This page follows an antibody Fv, heavy chain (HC) and light chain (LC), against the putative Se/S carrier protein-like domain-containing protein from Clostridia; the sequence used may be one domain of it.

Target: MYENCKRERHTQLVISFKNTTAAMEMESRAKSENIYGRIIPLPSKISAGCGLAWKTEPDMRNETINFMQKEKIQWDAVYELDLF

Starting binder, numbered sequentially along each chain: VH: QVQLVQSGAEVKKPGASVKVSCKASGYTFTSGSMHWVRQAPGQGLEWMGTIYFYNGRANYAQKFQGRVSMTRDTSTSTVYMELSSLRYEDTAVYYCARELLERLSEGLYKYINALAYWGQGTLVTVSS VL: QSVLTQPASVSGSPGQSITISCTGTSSDDGDLNFISWYQQHPGKAPKLMIYEVSKRPSGVSSRFSGSKSGNTASLTISGLQAEDEADYYCFSDASPKNRVFGGGTKLTVL

Predicted structure:
Amino acid sequence: MYENCKRERHTQLVISFKNTTAAMEMESRAKSENIYGRIIPLPSKISAGCGLAWKTEPDMRNETINFMQKEKIQWDAVYELDLF
Amino acid sequence: QVQLVQSGAEVKKPGASVKVSCKASGYTFTSGSMHWVRQAPGQGLEWMGTIYFYNGRANYAQKFQGRVSMTRDTSTSTVYMELSSLRYEDTAVYYCARELLERLSEGLYKYINALAYWGQGTLVTVSS
Amino acid sequence: QSVLTQPASVSGSPGQSITISCTGTSSDDGDLNFISWYQQHPGKAPKLMIYEVSKRPSGVSSRFSGSKSGNTASLTISGLQAEDEADYYCFSDASPKNRVFGGGTKLTVL
């Protein structure tokens, strides 16, 4: 098999939110505080939370969650999975 | 069941280096990270650093920056911690420990932030 | 750099409740969101007792509970038993470069 344009999957950390308001709060406050990561559509493998999630690197887990808790952002759960 | 098995005790002279291994066995996957923690005789636990399996990158405690190197071999499920320029105060038991990850489905893990699995410890003695 | 302060020792009698404190030096209480507690008997590796402030892993007795208030996390052991005599450490995992154990507390059961 010959694959010249291979989509690369990378291990990512994905944090789900309890609701859409929490996801939007995270996006806004993370930008103002330069927190690494971004909002993505919730990966289909994950069946909990709202339809948005925060994507970041696995080694940013605790710093990101501590930020969310300090800012009172209602996150749901933390996952590790391979994404495109 | 997960087991972490470390290499055997070592005796080193000041100025030398030591490399301790930690092999994961059982149903351990290459996701997540491994921590290294040491304990000098009669003293408390001291975090040294963390290495992430997915990319091999490590974060070190400031105290050890420049003297410690952590690496991993995903094909053997083994991590290594190397401490250079050894001093008498580096005499300690060195532990590897990993966090609890819950596998939910193929390639999907839920993080539980806890050092649930510990190796048996490796005594490194630095003496002349 | 971050410091977690624990009392050097605590003691109690069988059946009593005791509490071990773990106090951070930061005024930002977010540093204590990922406090975990470890029990260590002599010659043995540490054992996880409490994670994420107050959660118990499977197989740990409900006599162990955790809490936090302000910059202090607490481990409470109710119904104290002889096998609870050990060293106890809190651990903070605030960021990739800011992970620290407390100094440890020796619990003596009288």

All structures and binding outcomes here are computed, not measured, and an experiment could disagree with them.

A change is made to the HC: N113H, in CDR-H3. The predicted outcome for binding is an improvement, so H113 is carried forward. N113 lies against target R61; H113 keeps that contact and also reaches V78. Histidine's larger, aromatic side chain probably covers more of the target than asparagine's short amide. Elsewhere, LC F34 trades N62 for W75, and HC R57 forms a salt bridge with D59.

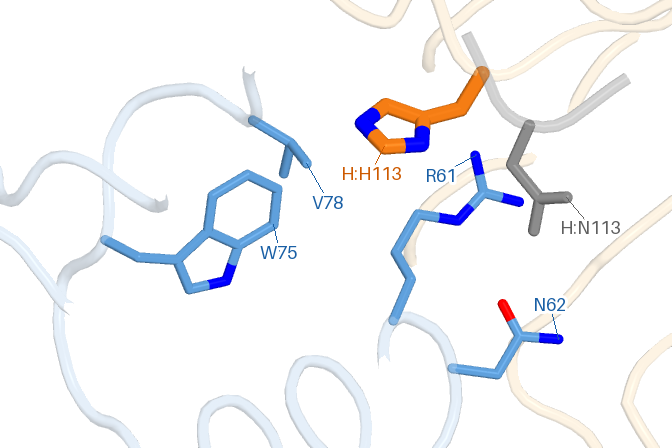
HC N113H with target residues R61, N62, W75 and V78; the old side chain is gray, the new one orange and the target blue. Each close-up shows one of several predicted models, with close polar atoms joined by dashes; the discussion ignores those that don't recur across predictions.

Predicted binding verdict for R57K/K110L in the HC: worsened. The best design so far stays as it was. In CDR-H2, K57 keeps the salt bridge with target D59, as expected from its matching positive charge. In CDR-H3, L110 still rests against Y79, as K110 does. The visible loss is a hydrogen bond from HC Y54 to D59, while G107 gains a backbone pairing with D82. The pair doesn't show which replacement costs more.

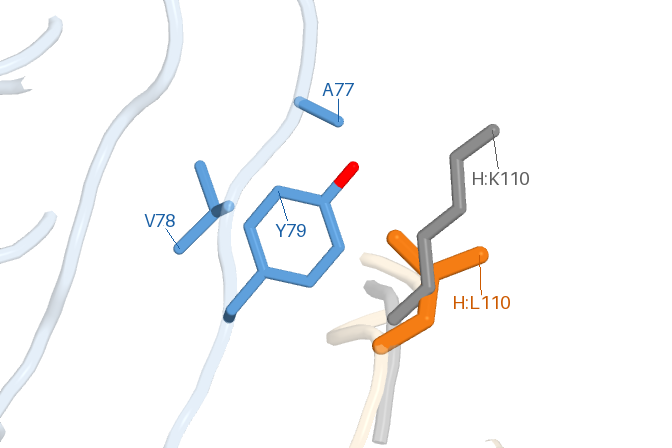
HC K110L beside target residues A77, V78 and Y79.

The HC K110L variant, now tested alone, is predicted to be a weaker binder than the best design so far, and isn't kept. Leucine again holds the contact with target Y79, so position 110 itself shows no obvious loss. Its neighbor Y111 loses contact with L13 and a hydrogen bond to E80. That may contribute, but the contacts don't settle the cause.

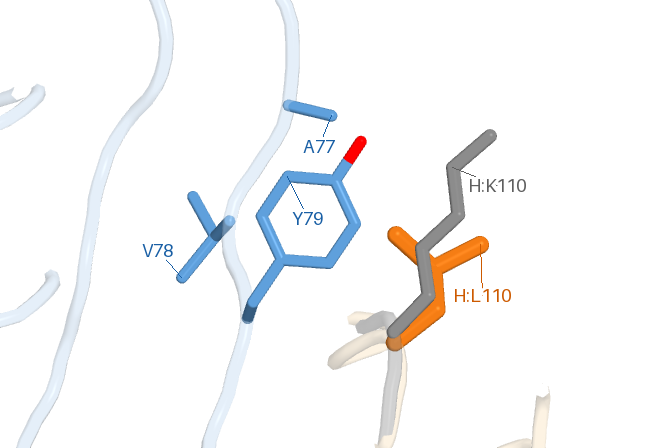
HC K110L on its own, with target residues A77, V78 and Y79.

A change is made to the LC: G30H, in CDR-L1. The predicted outcome for binding is essentially no change, and glycine stays. G30 has no lasting contact with the target, and H30 only grazes K72. A larger side chain probably adds little here because it finds so little to rest on.

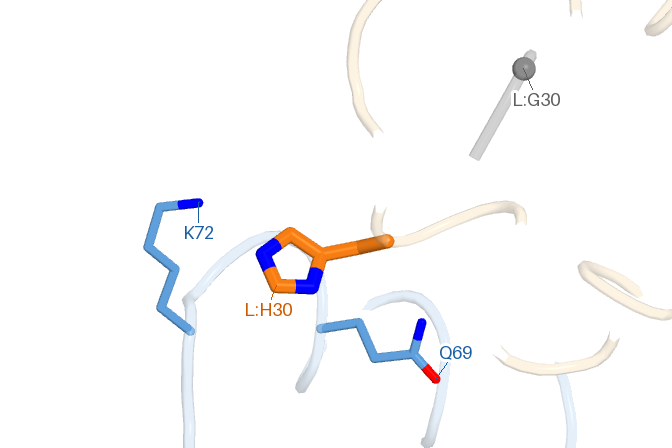
LC G30H near target residues Q69 and K72, with the old binder laid onto the new pose.

Predicted binding verdict for R57K/H113P in the HC: far worse. Neither replacement is kept. K57 loses the salt bridge with target D59, and P113 holds R61 but gives up V78. The damage extends further: E99 loses its salt bridge with R61, K110 leaves Y79, and Y54 drops its hydrogen bond to D59. New LC contacts with N62 and N66 don't compensate. Proline's smaller, nonaromatic side chain may be a poor substitute for histidine, though the two edits aren't separated.

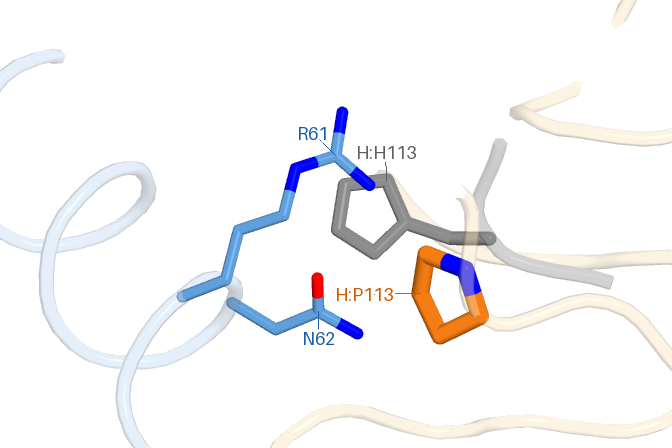
HC H113P with target residues R61 and N62, the old binder laid onto the new pose.

The variant with HC S33G and LC K97Y/R99S is predicted to be about the same as the best design so far in binding, which stays unchanged. HC position 33 touches nothing before or after. In CDR-L3, Y97 gains only a light touch on target N66. R99 sits near R61, a pairing of like charges; S99 removes it and lightly touches N62. Relief of that repulsion may be offset by losses elsewhere, including the HC Y54 hydrogen bonds to E57 and D59.

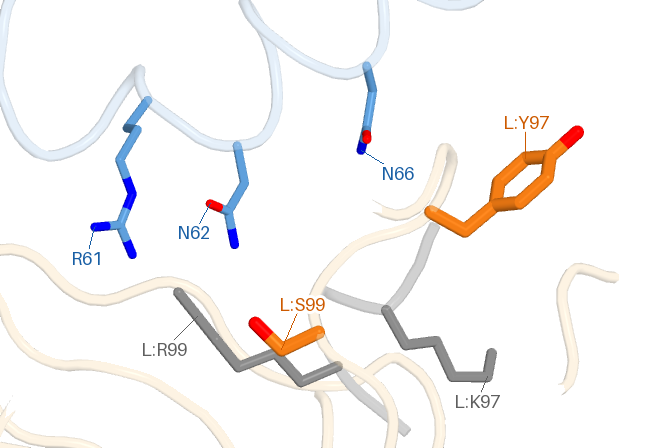
LC K97Y and R99S with target residues R61, N62 and N66.

A change is made to the HC: E99D/G107N/L108R, all in CDR-H3. The predicted outcome for binding is a large decline, and none of the three is kept. Before the change, E99 bridges to target R61, G107 lies lightly along E80, L81 and D82, and L108 fills a patch made by K45, I46, Y79 and L81. Afterward the model gives no trustworthy placement, so there are no new contacts to compare. Putting arginine's positive charge near K45 is a likely problem, but the trio can't isolate it.

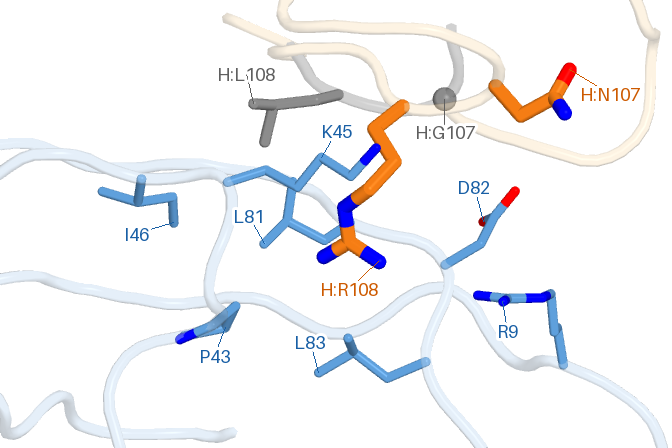
HC G107N and L108R with target residues R9, P43, K45, I46, L81, D82 and L83.

Predicted binding verdict for N33Q in the LC: steady, with no clear difference. Asparagine stays. N33, in CDR-L1, hydrogen-bonds to target Q69; Q33 keeps that bond and adds some side-chain contact with the same residue. Both residues carry an amide, which probably explains why the exchange is tolerated.

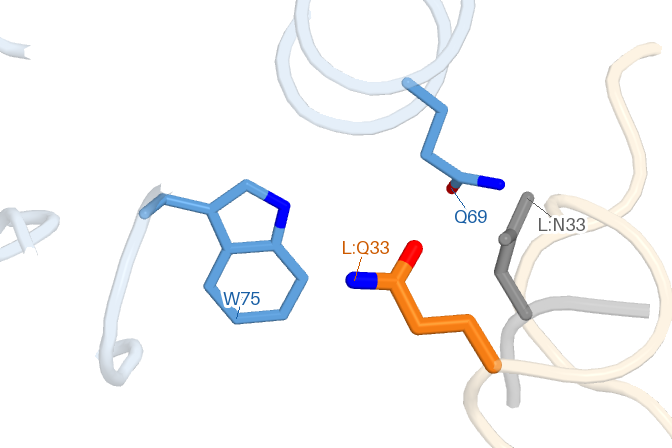
LC N33Q with target residues Q69 and W75.

The HC G32L/Y54A/L108A variant is predicted to be a weaker binder than the best design so far, and is dropped. L32 loses the backbone hydrogen bond that G32 makes to target E80. A54 keeps only T11, where Y54 also contacts E57, P58 and D59 and hydrogen-bonds to both acids. A108 keeps K45 but loses I46, Y79 and L81. Alanine is probably too small to replace either side chain, though the three effects can't be divided.

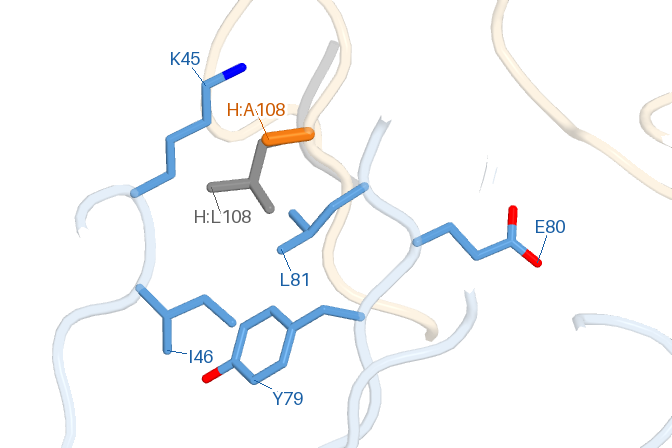
HC L108A with target residues K45, I46, Y79, E80 and L81.

A change is made to both chains: HC T28S/R57K and LC I35V. The predicted outcome for binding is an improvement, and all three replacements are carried forward. HC position 28 and LC position 35 don't touch the target before or after. K57 gives up the salt bridge with D59 but still lies against it, keeping a positive charge near an acid. Y54 turns toward H10, losing its hydrogen bonds to E57 and D59, while G107 pairs with D82. These mixed contacts don't explain the gain.

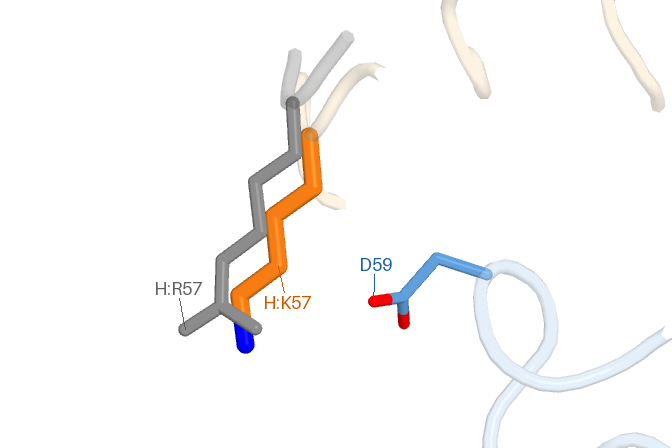
HC R57K with target residue D59.

Predicted binding verdict for S31V/L100W in the HC: improved. Both replacements join the best design so far. In CDR-H1, S31 only brushes target R9 and E80, whereas V31 rests firmly against E80. Valine's extra bulk may help there. W100, in CDR-H3, makes no direct contact, just like L100. Y54 moves from H10 back to E57 and P58, while K57 loses D59. The pair doesn't show which replacement matters more.

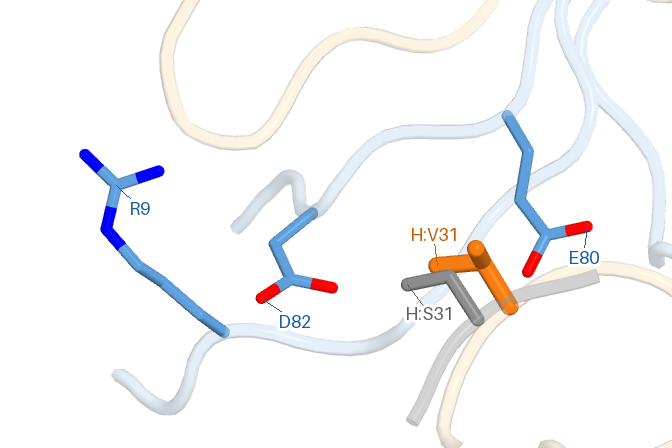
HC S31V with target residues R9, E80 and D82.

The variant with HC L108I/Y111T and LC S95G is predicted to be a much weaker binder than the best design so far, and isn't kept. Y111 spreads over target L13, R61, V78 and Y79 and hydrogen-bonds to E80. T111 keeps the backbone pairing with V78 and adds a side-chain hydrogen bond to V78's backbone, but touches only E80 beyond that. I108 loses Y79, and G95 stays marginal. Threonine's small side chain, with no ring, probably can't cover what tyrosine does, but the edits came together.

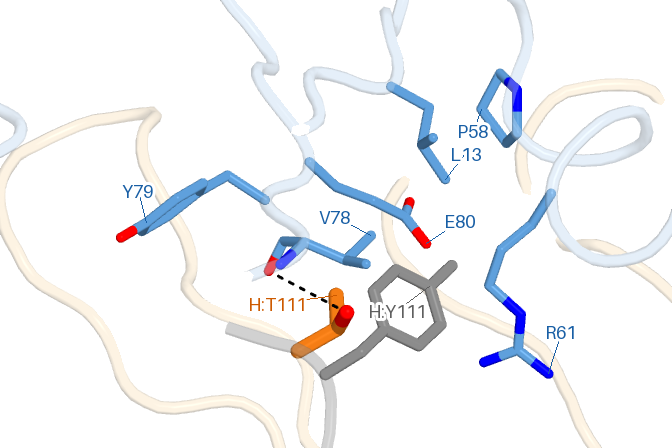
HC Y111T with target residues L13, P58, R61, V78, Y79 and E80.

A change is made to both chains: HC K110L and LC G30H/P96S. The predicted outcome for binding is no real change, so the best design so far stands. L110 again keeps target Y79, and H30 now rests on Q69. S96 loses the contacts P96 makes with E63 and N66. HC Y111 loses L13, Y79 and its hydrogen bond to E80, while T30 gains hydrogen bonds to T11 and D82. These gains may offset the losses; K110L isn't clearly harmful in this setting.

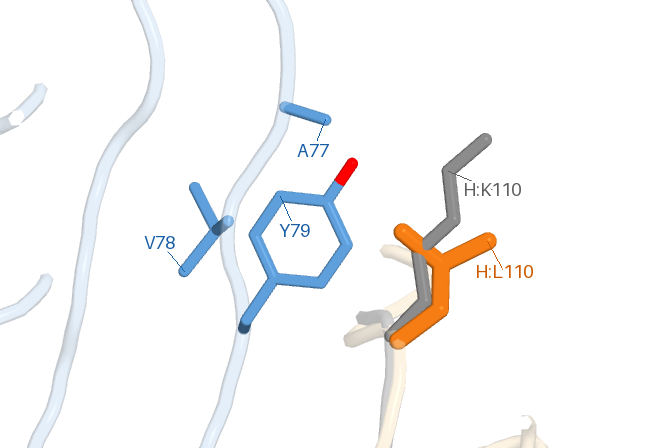
HC K110L in this combination, with target residues A77, V78 and Y79.

Predicted binding verdict for G30H/P96S in the LC: steady, about level with the best design so far, which is retained. H30 makes no lasting contact this time. S96 exchanges proline's contacts with target E63 and N66 for a hydrogen bond to E63. Serine's polar group suits an acid, which may balance the lost surface.

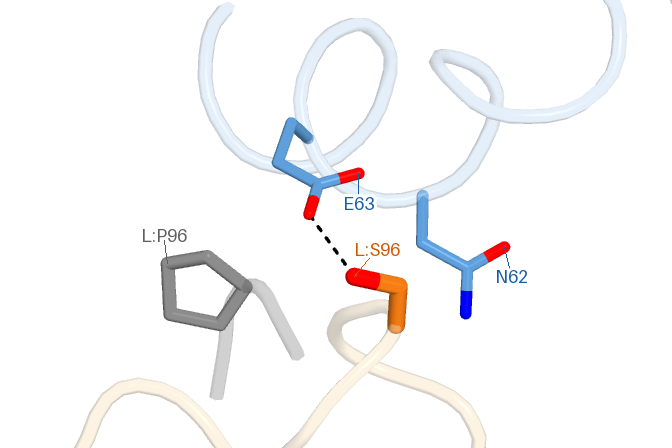
LC P96S with target residues N62 and E63, the old binder laid onto the new pose.

The variant with HC G32H and LC S95H/P96Y is predicted to be a much weaker binder than the best design so far, and is set aside. H32 replaces glycine's backbone hydrogen bond to target E80 with a side-chain one and lies against the same residue. Y96 loses E63 and N66, while H95 still only touches N66. In CDR-H2, Y54 and N55 lose their hydrogen bonds to D59. Histidine's bulk at position 32 may disturb that neighboring loop, but the trio leaves this open.

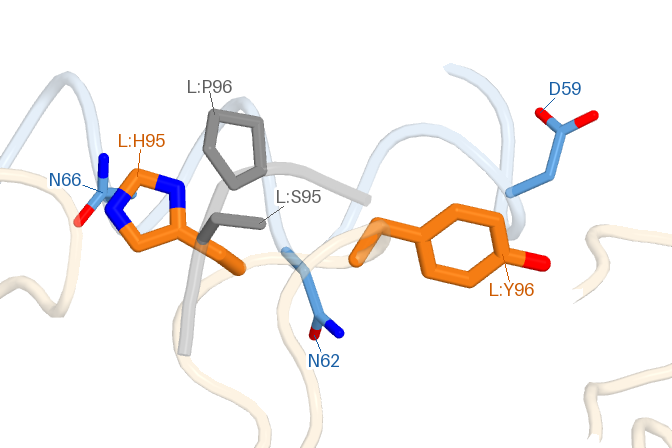
LC S95H and P96Y with target residues D59, N62 and N66, the old binder laid onto the new pose.

A change is made to the HC: V31L/Y52K/Y109W. The predicted outcome for binding is a large decline, and none is kept. L31 has a lighter hold on target E80 than V31. K52 barely reaches P58 and D59, where Y52 lies firmly. W109 keeps the backbone pairing with E80, but G32 loses its own. Lysine's lack of an aromatic ring probably hurts at position 52, even with acidic D59 nearby; the other two edits may contribute.

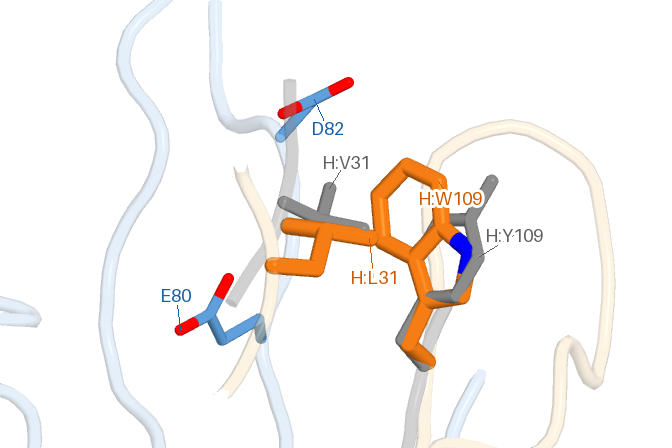
HC V31L and Y109W with target residues E80 and D82.

Predicted binding verdict for V31S/E99R in the HC: far worse. The best design so far is unchanged. S31 returns to light contact, now with target T11, E80 and D82. R99 loses the salt bridge that E99 makes with R61, and Y54 and N55 lose their hydrogen bonds to D59. Placing one arginine opposite another probably creates repulsion, though V31S may add to the decline.

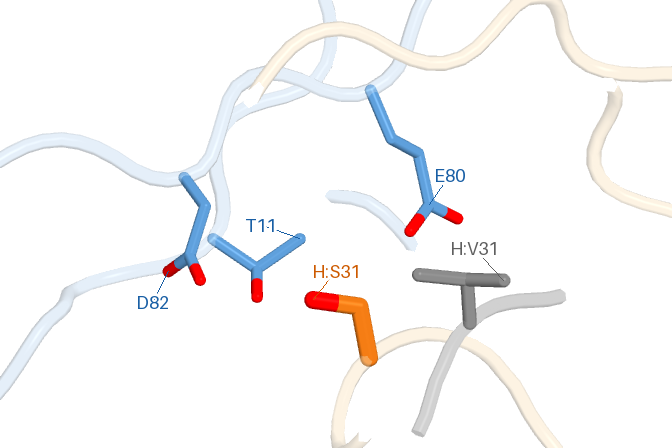
HC V31S with target residues T11, E80 and D82.

The variant with HC Y54W/G107L and LC F34V is predicted to be a weaker binder than the best design so far, and isn't adopted. W54 contacts target R9, H10, T11 and P58 but loses E57 and D59, including both hydrogen bonds. L107 gains D82 and F84. V34 keeps W75 but loses I65. Tryptophan has no hydroxyl group, which may explain part of the loss at position 54, but the edits aren't separated.

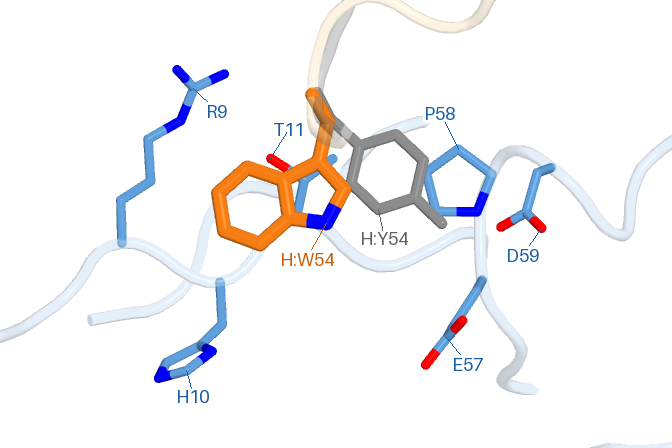
HC Y54W with target residues R9, H10, T11, E57, P58 and D59.

The overall best design carries HC T28S/S31V/R57K/L100W/N113H and LC I35V, and is predicted to bind far better than the start: VH: QVQLVQSGAEVKKPGASVKVSCKASGYSFTVGSMHWVRQAPGQGLEWMGTIYFYNGKANYAQKFQGRVSMTRDTSTSTVYMELSSLRYEDTAVYYCAREWLERLSEGLYKYIHALAYWGQGTLVTVSS VL: QSVLTQPASVSGSPGQSITISCTGTSSDDGDLNFVSWYQQHPGKAPKLMIYEVSKRPSGVSSRFSGSKSGNTASLTISGLQAEDEADYYCFSDASPKNRVFGGGTKLTVL

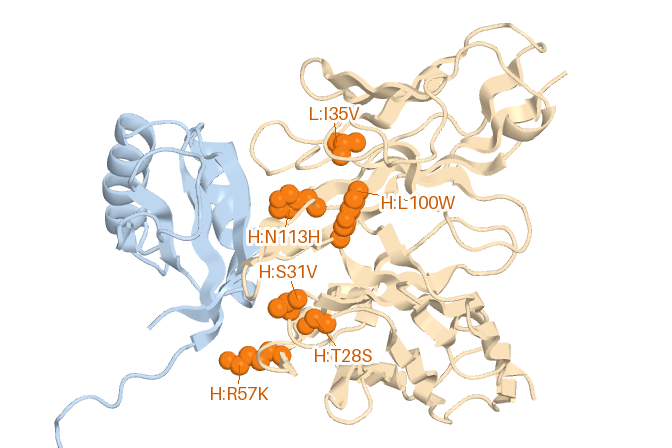
The whole final complex, with the target pale blue, the binder pale orange and the side chains that differ from the start shown as orange spheres.

The predictions favor a binder whose CDR-H3 lies along the target's K45–I46 and V78–L81 stretches. HC 108 appears to need a greasy side chain large enough for K45, I46, Y79 and L81; leucine is the best tried. HC 111 favors tyrosine's broad ring, and HC 113 favors histidine over asparagine. HC 99 favors glutamate opposite R61, and arginine there is best avoided. HC 110 is less certain: leucine looks costly in one background and neutral in another.

In CDR-H2, tyrosines at HC 52 and 54 suit the E57–P58–D59 edge by combining rings with polar groups. A positive charge at HC 57 fits near D59, and lysine is compatible with the best design. In CDR-H1, valine at HC 31 and glycine at HC 32 look favorable beside E80, though every test at these positions came with other edits.

The LC is more forgiving. An amide at LC 33 suits Q69, and LC 96 tolerates proline or serine near E63. Phenylalanine at LC 34 covers I65 and W75, but its separate value is untested. Histidine at LC 30 brings no predicted gain. The main things to avoid are shrinking the large HC contact residues, placing positive charge against R61 or K45, and adding bulk at HC 32, with the caution that most of these warnings come from combined edits.